A nanobody against molybdopterin-guanine dinucleotide biosynthesis protein B

The target is molybdopterin-guanine dinucleotide biosynthesis protein B from Nitrospirota: MPPVVSFVAASSNSGKTTLIEKIVPILKVRGLRVAVIKHASKGFDVDQPGKDSWRFQEAGADAVVLVGPEQLAVMRRLTGPPAPGEVELLAGNVDIIIKEGFKQDEINRIEVFRAGVSAERPLSLDDPSFLALVSDKPFSVPIPRFDLDDAEGVAEFIVRLHGL

The starting nanobody, numbered sequentially along its chain, is: EVQLVESGGGVVQPGRSLRLSCAASGFTISSYLMHWVRQAPGKGLEWIGNIFPDGSTLYNPSLKSLVTISRDDSTNTLYLQMNSLRAEDTAIYYCARIDVPRPGEKQENYWGKGTLVTVSS

Predicted starting complex, target first:
């Protein structure tokens, strides 16, 4: 099983997505295959009305699979939460899985904190079980701390931590 | 039994350098991620940096130019070199082994008792 690292924040607009967008190409340059799993708590819509795949879903198909020359897409109707590890299996043959937006059931969490967006203080001030804190302010925490713009440092930490 | 013992603290003048030691027993220090952490009087714990099993290091960005972490595998000892010491570097300095738990395992954290560094003119 590839290692899984979860990026967590107390508030939206913390910079999680921007940080992940910078980390992925850094990992790719090191020759790693990377999967990203995002929790879309408000739902999502990646299909367009009128497309054949959309029409199949409207007809009630429980799954629609698109197979192109360079891409595969799977749209599957859920009747309940996925089983533990089920979503990770969908990531395929990768060297590392990055998760964004998953809640307290995750281990190997990295907190991302941006001052002034809502939360006054990072979660890791009171919970040292986080692997690291990535923040735009210098907080005194007993875990590794990186500046919010230091995607290289965070990527290096992840690579070394997991022996990649 | 895992044990970590820091030494090398004391009173030092501003602008000077100091090397702290952390003697490890009960485990092979080069097999684990090892950290230095400090606590200034009346303040919270502050991570200084770590050293990975492969010998590579990462540092707190606020301290990066002032500190160096190294390890001597033959003596099972971790070191912290501090340069250009300032009054705000007065703290208790701890070495720590903070394990990354596997699924279903409890996180195991091991800390020394600390060594006091006082930077005073």
């Amino acid at each position: 099983m590839p290692p899984v690292v979860s990026f967590v924040a107390a508030s939206s607009n913390s910079g999680k997505t921007t940080l992940i967008e910078k980390i992925v190409p850094i990992l790719k340059v090191r020759g790693l295959r990377v999967a990203v799993i995002k929790h879309a708590s408000k739902g999502f819509d990646v299909d367009q009305p009128g497309k054949d795949s959309w029409r199949f879903q409207e007809a009630g198909a429980d799954a629609v699979v698109l197979v192109g020359p360079e891409q595969l897409a799977v749209m599957r109707r859920l009747t309940g939460p996925p089983a533990p590890g089920e979503v990770e299996l969908l990531a395929g043959n990768v060297d590392i899985i990055i998760k964004e937006g998953f809640k307290q059931d995750e281990i190997n969490r990295i907190e991302v904190f941006r001052a002034g967006v809502s939360a006054e203080r990072p979660l890791s001030l009171d919970d040292p079980s986080f692997l690291a804190l990535v923040s735009d302010k210098p907080f005194s925490v007993p875990i590794p701390r990186f500046d919010l713009d230091d995607a290289e440092g965070v990527a290096e930490f992840i690579v070394r931590l997991h022996g990649l | 039994e895992v044990q970590l013992v820091e030494s090398g603290g004391g009173v030092v003048q501003p602008g000077r350098s100091l090397r702290l030691s952390c003697a490890a027993s009960g485990f092979t220090i080069s097999s684990y991620l090892m950290h230095w952490v400090r606590q200034a009087p009346g303040k919270g714990l502050e991570w200084i940096g770590n050293i990975f099993p492969d010998g590579s290091t990462l540092y707190n960005p606020s301290l990066k130019s002032l500190v160096t972490i190294s390890r001597d595998d033959s003596t099972n000892t971790l070191y912290l070199q501090m340069n250009s010491l300032r009054a705000e570097d007065t703290a208790i300095y701890y070495c720590a082994r903070i394990d990354v738990p596997r699924p279903g395992e409890k996180q195991e954290n091991y800390w020394g008792k600390g060594t006091l560094v006082t930077v005073s003119s």

All structures and binding effects here are computed predictions, and none has been measured.

Think of the first design, N50Y with F52S and L58I, as a large predicted downgrade to binding. In the starting binder's CDR2, F52 rests on target F157 and R160, L58 lies against target F146 and F157, and N50 just grazes target P144 and F157. The variant cannot be placed reliably on the target. Losing the ring at 52 or crowding position 50 could be responsible, but the effects cannot be separated.

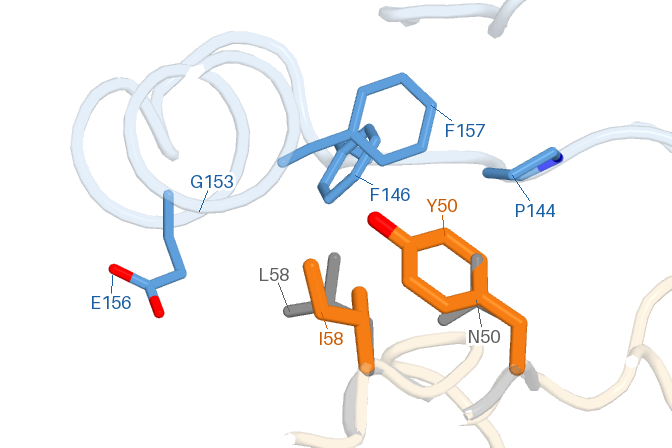
L58I and N50Y are overlaid on the parent pose near target P144, F146 and F157, with old side chains gray, new ones orange and target residues blue. Throughout, dashed lines are the polar contacts of just the one model drawn; the text goes by what most predictions agree on, which may be fewer bonds.

The F52R, D54E and R102K variant is predicted to bind far less tightly than the parent sequence. In the parent, binder D54 forms a salt bridge with target R160, while binder R102 only brushes target I107. Two substitutions preserve charge, but F52R puts a positive group beside target R160. That makes it the natural suspect, though there is no dependable pose to check.

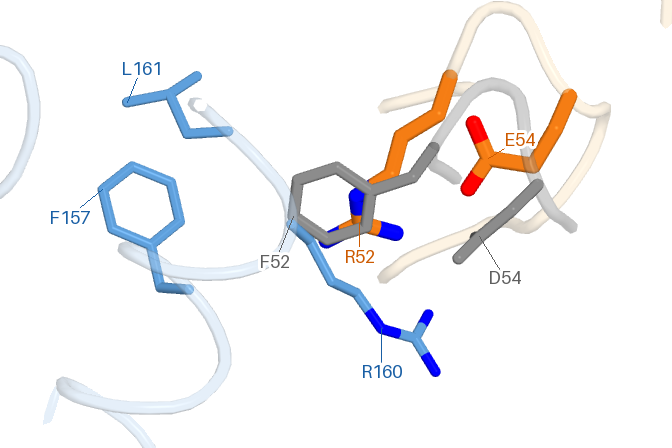
F52R and D54E are shown with target F157, R160 and L161.

The combination of L33I, F52E and R102E is worth a look, because it severely impairs modelled binding. Binder L33 and R102 originally make only glancing contact, with target L161 and I107 respectively. A glutamate at 52 might in principle pair with target R160, but it would cover target F157 poorly, and no convincing complex emerges.

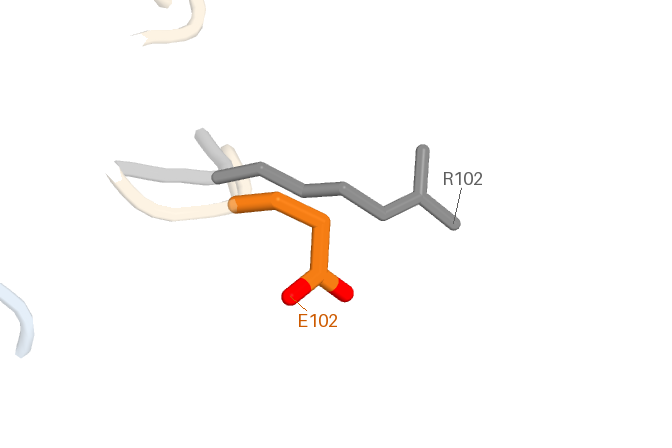
R102E is overlaid on the parent pose, with no target residue near enough to draw.

Looking at F52Q with L58M, the predicted verdict is strongly unfavorable. Both original side chains lie against target F157. Their replacements are more flexible, and glutamine is polar, so the pair may cover that aromatic patch less well. The variant's own contacts remain uncertain.

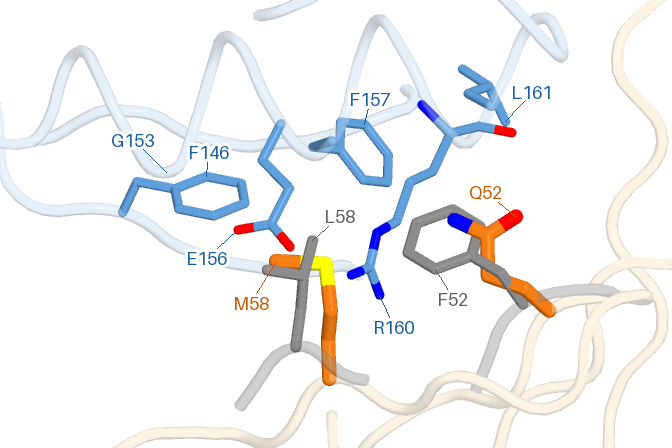
L58M and F52Q are shown with target F146, F157, R160 and L161.

F52D, S56Q and P103Y together amount to a large downgrade in computed binding. In the parent, binder S56 skims target R160, and binder P103 in CDR3 sits on target I107. The variant has no trustworthy pose. A short acid is probably a poor substitute for the ring at 52, although either of the enlarged side chains could also interfere.

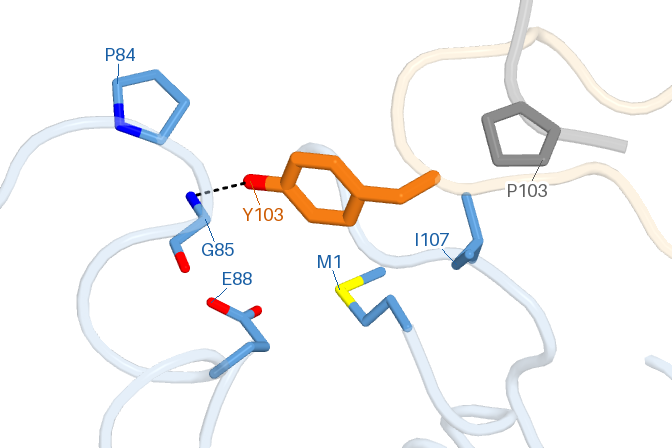
P103Y is shown with target M1, P84, G85, E88 and I107.

The design carrying N50F, P103I and Q107L is expected to bind much more weakly than the parent sequence. It keeps binder F52 and still finds no well-defined placement. Binder Q107 had only marginal contact with target P128 and S129. A ring at 50 may be too bulky beside target P144 and F157, or the other substitutions may disturb CDR3.

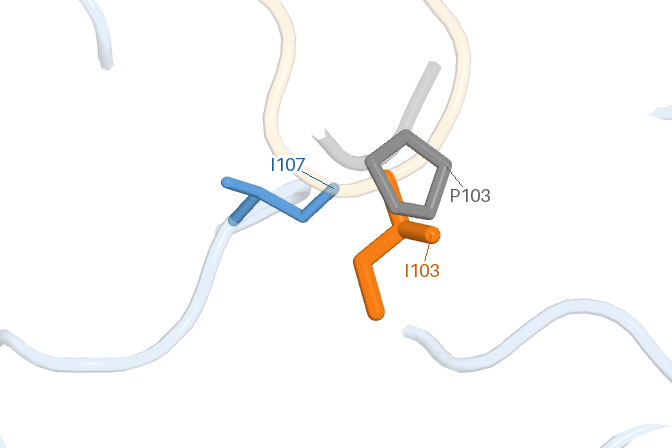
P103I is overlaid on the parent pose beside target I107.

F52V with L58N and V100M deserves a look, because it sharply reduces predicted binding. All three alter nonpolar contacts: binder F52 and L58 share target F157, and binder V100 meets target L131 and L161. Valine has less reach than phenylalanine and asparagine is polar, so poorer hydrophobic coverage is plausible, but the modelled complex is too uncertain to confirm it.

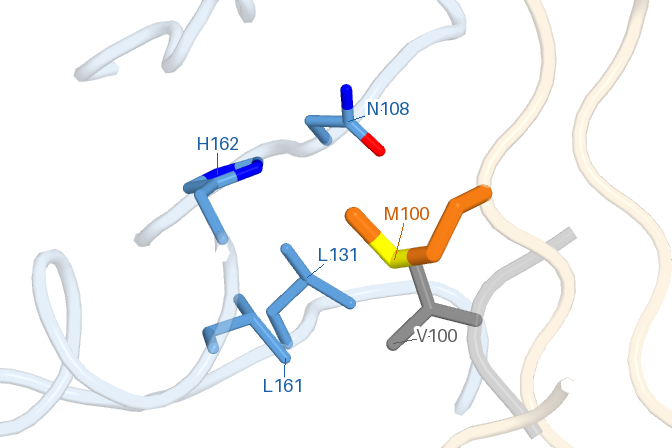
V100M is shown with target N108, L131, L161 and H162.

For F52S, D54W and Q107Y, the computed verdict is strongly unfavorable, and the starting sequence remains the parent. Target R160 loses both the ring that lay against it and its salt-bridge partner. Tryptophan can stack on arginine, but with no credible pose there is no sign that it compensates here.

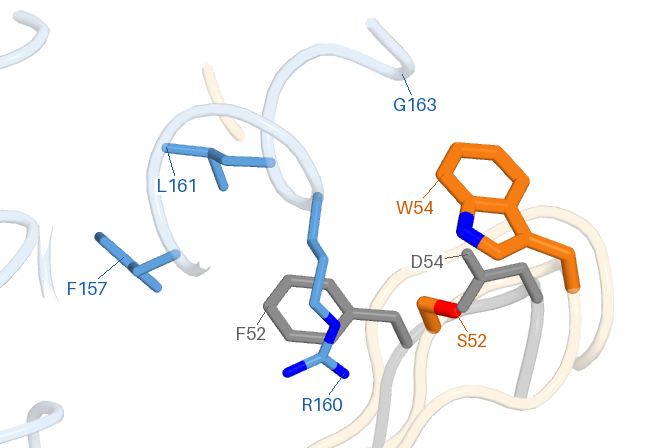
D54W and F52S are shown with target F157, R160, L161 and G163.

Think of P103A on its own as a large predicted upgrade, which makes this design the parent sequence. Where proline rested on target I107, alanine touches target M1. Backbone hydrogen bonds also appear from binder L45 to target S140, binder T57 to target R160, and binder P101 to target N108. Removing proline's constraint may let CDR3 and the wider interface settle differently, since the small methyl contact hardly explains so large a gain.

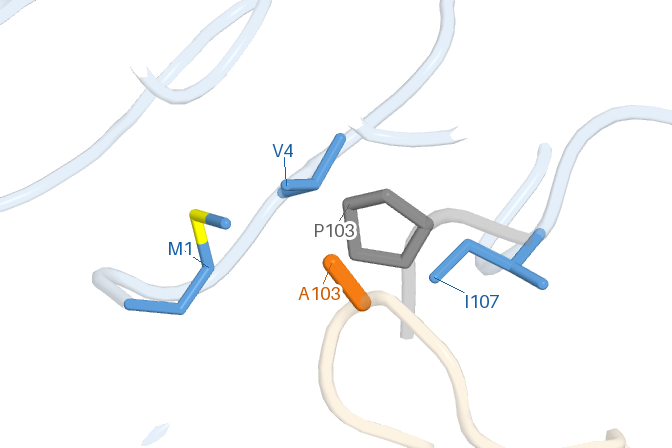
P103A is shown with target M1, V4 and I107, with the earlier binder overlaid on the new pose.

The D99L variant is predicted to bind less tightly than this parent and is set aside. Binder D99 grazes target N108 and L131, and leucine only grazes L131, so the added hydrophobic surface finds little use. Binder N109 gains a hydrogen bond to the backbone of target P128, and binder W111 trades target P128 for P142. Meanwhile binder R102 and A103 lose their contacts with target P3 and M1, suggesting an indirect cost through rearrangement of the loop.

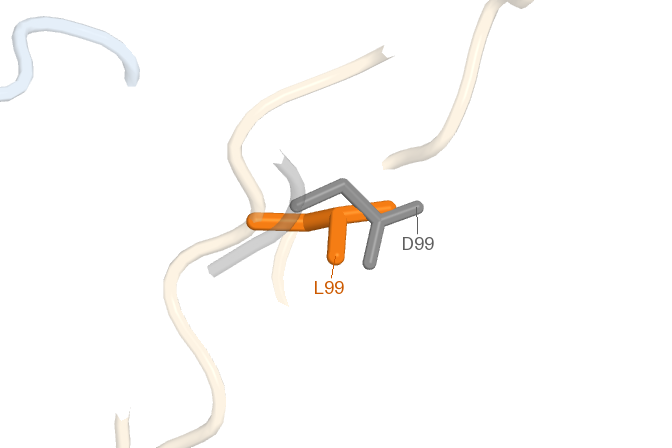
D99L is shown with no target residue close enough to draw.

N50M with L58D and Q107H merits attention, because it improves modelled binding, and all three substitutions are carried forward. Methionine settles against target P144 and F157, which asparagine scarcely reached. Aspartate at 58 gives up leucine's contact with target F157 and only brushes F146, while histidine loses glutamine's hydrogen bond to the backbone of target S129.

Elsewhere, binder D54 regains its salt bridge with target R160, and binder E46 and P61 meet target S140 and R145, while the backbone hydrogen bonds that came with P103A disappear. A flexible nonpolar chain at 50 may fit where rings would not, but this design does not isolate its contribution.

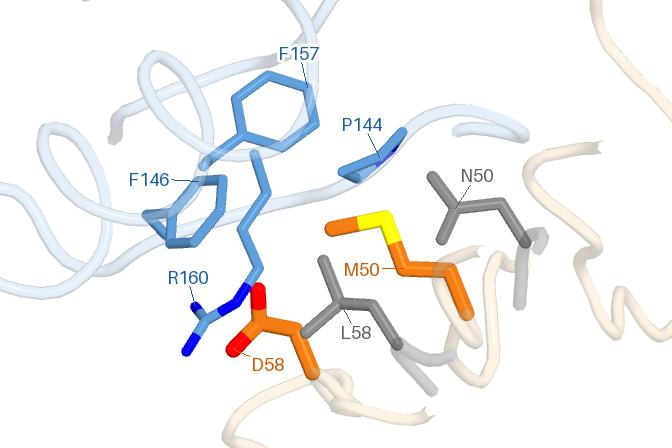
N50M and L58D are shown with target P144, F146, F157 and R160.

Looking at P101Y with A103K, the predicted verdict is unfavorable, so neither is kept. Binder P101 lay on target L131, whereas tyrosine lies on target I107 and makes a backbone hydrogen bond to target N108. Lysine finds no steady partner where alanine skimmed target I107. The whole pose shifts, bringing binder L33 and F52 onto target L161 but breaking the salt bridge to target R160 and the contacts of binder E46 and P61 with target S140 and R145. Those losses may outweigh the gains.

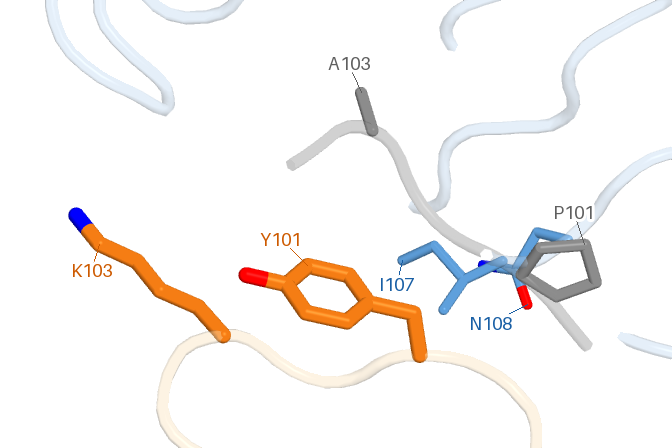
P101Y and A103K are shown with target I107 and N108, with the earlier binder overlaid on the new pose.

Think of D58F with R102K as an upgrade to computed binding, and both enter the parent sequence. Aspartate hardly reached target F146, but phenylalanine lies against target F146, E156, F157 and R160, spanning strand and helix. Binder F52 also gains target L161 and binder P61 gains target F146, while binder V37 leaves target P142. Lysine at 102 only grazes target I107, as arginine did. The ring is therefore the likelier cause, suiting both the target's aromatics and the aliphatic stems of its charged residues.

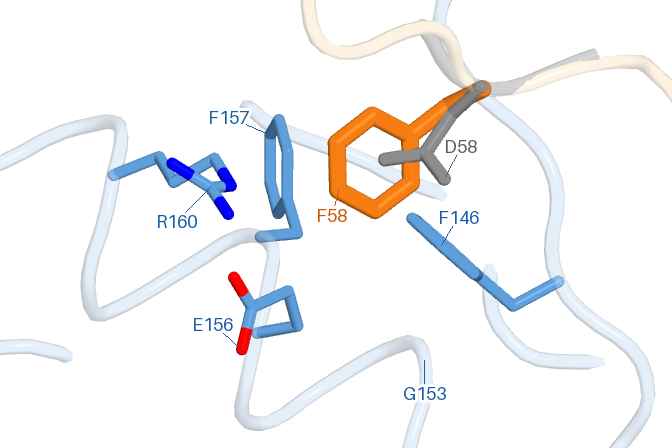
D58F is shown with target F146, G153, E156, F157 and R160.

The F52L variant is expected to bind about as tightly as the parent sequence, which keeps F52. Leucine holds on to target R160 but loses F157 and L161. Binder L33 picks up target L161, and binder M50 slips off target P144. An aromatic ring at 52 thus seems dispensable in this background, perhaps because binder M50 and F58 already cover target F157.

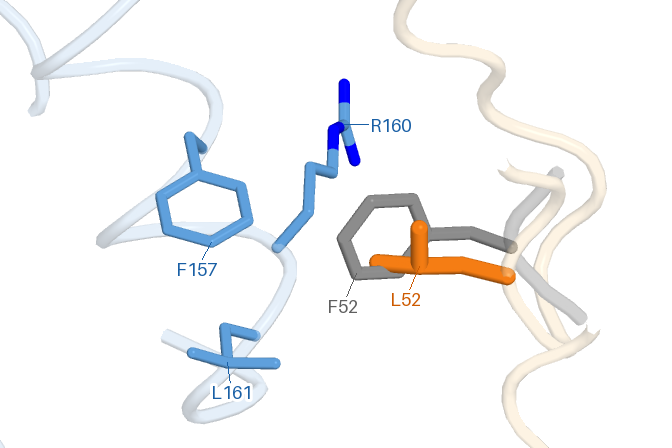
F52L is shown with target F157, R160 and L161.

F58L is worth examining, because it weakens predicted binding, and so F58 stays. Leucine still touches target F146 and F157 but no longer reaches E156 or R160. Binder M50 also loses target P144, and binder F52 loses target L161. This single substitution isolates position 58, and suggests that the broader ring both covers more of the helix and supports its neighbors' packing.

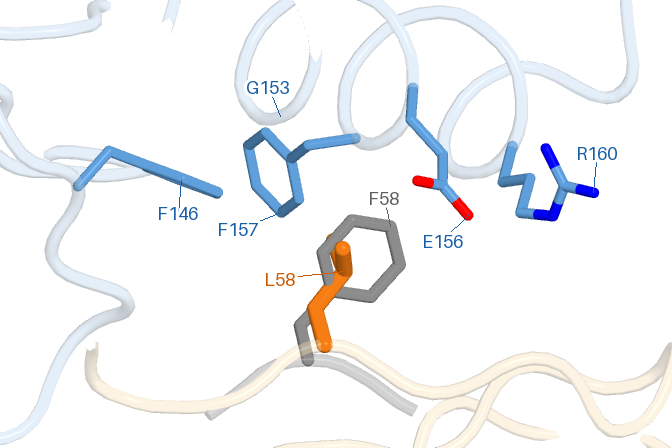
F58L is shown with target F146, G153, E156, F157 and R160.

For M50N with F58L, the modelled verdict is unfavorable, and the parent is unchanged. Asparagine only skims target P144 and F157, leucine again falls short of target E156 and R160, and binder F52 loses target L161. The contacts argue for methionine at 50, but F58L already carries a cost alone, so the share due to M50N is unclear.

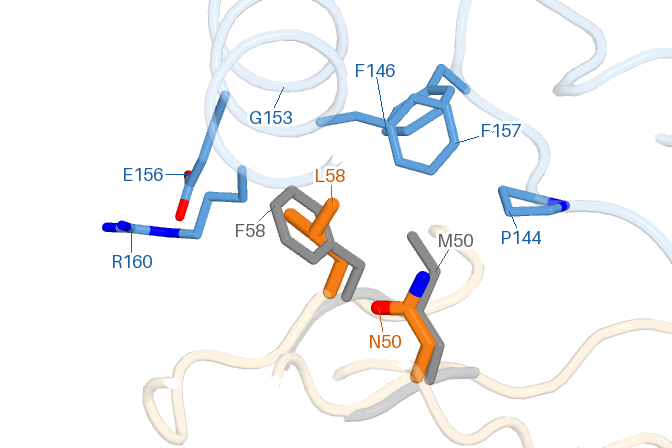
F58L and M50N are shown with target P144, F146, E156, F157 and R160.

Think of A103P as neutral for predicted binding, leaving alanine in place. Proline rests on target I107, which alanine only brushes. The large earlier benefit of P103A therefore seems to depend on its background. Perhaps the remodelled CDR2 now holds the pose well enough that this position matters less.

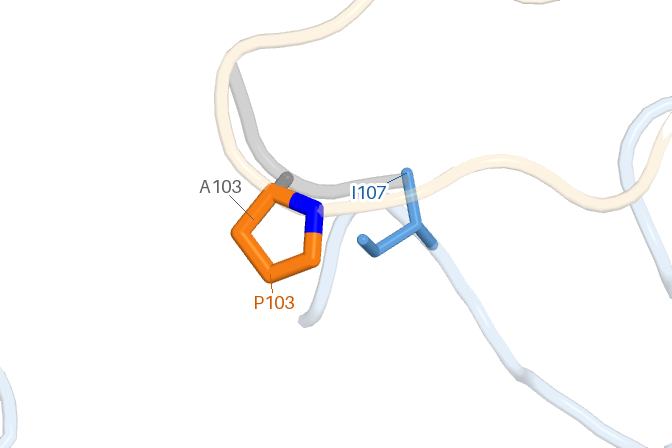
A103P is shown beside target I107.

The best design overall carries N50M, L58F, R102K, P103A and Q107H, has a confidently modelled interface, and is predicted to bind far better than the start: EVQLVESGGGVVQPGRSLRLSCAASGFTISSYLMHWVRQAPGKGLEWIGMIFPDGSTFYNPSLKSLVTISRDDSTNTLYLQMNSLRAEDTAIYYCARIDVPKAGEKHENYWGKGTLVTVSS

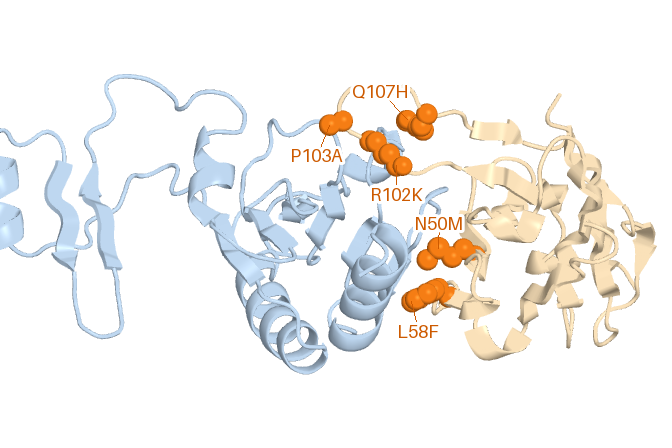
The final complex is shown with the target pale blue, the binder pale orange and the side chains that differ from the start as orange spheres.

The predictions favor a binder that holds the target's S140 to D147 segment largely with its framework and covers the neighboring helix with CDR2. Binder L45 and W47 make backbone hydrogen bonds with target V141, and the broad W47 side chain lies along target P142 to R145. Binder H35, E46 and P61 add packing on the same segment. None of these was varied, so their importance is inferred from the structure.

Around target F146 and F157, the predictions favor substantial nonpolar side chains. The clearest preference is for phenylalanine over leucine at binder position 58. Position 52 accepts either in the final background, and methionine fits at 50, though its benefit is never isolated. Binder D54 and S56 supply an acid and a hydrogen-bonding partner for target R160. In CDR3, binder V100 provides a nonpolar contact with target L161, while the advantage of alanine at 103 depends on context.

The predictions disfavor leucine at binder position 99 and the pairing of P101Y with A103K. Small, polar or charged residues at 52 and aromatic rings at 50 also look best avoided, with the caution that each was tried only alongside other substitutions in the starting sequence.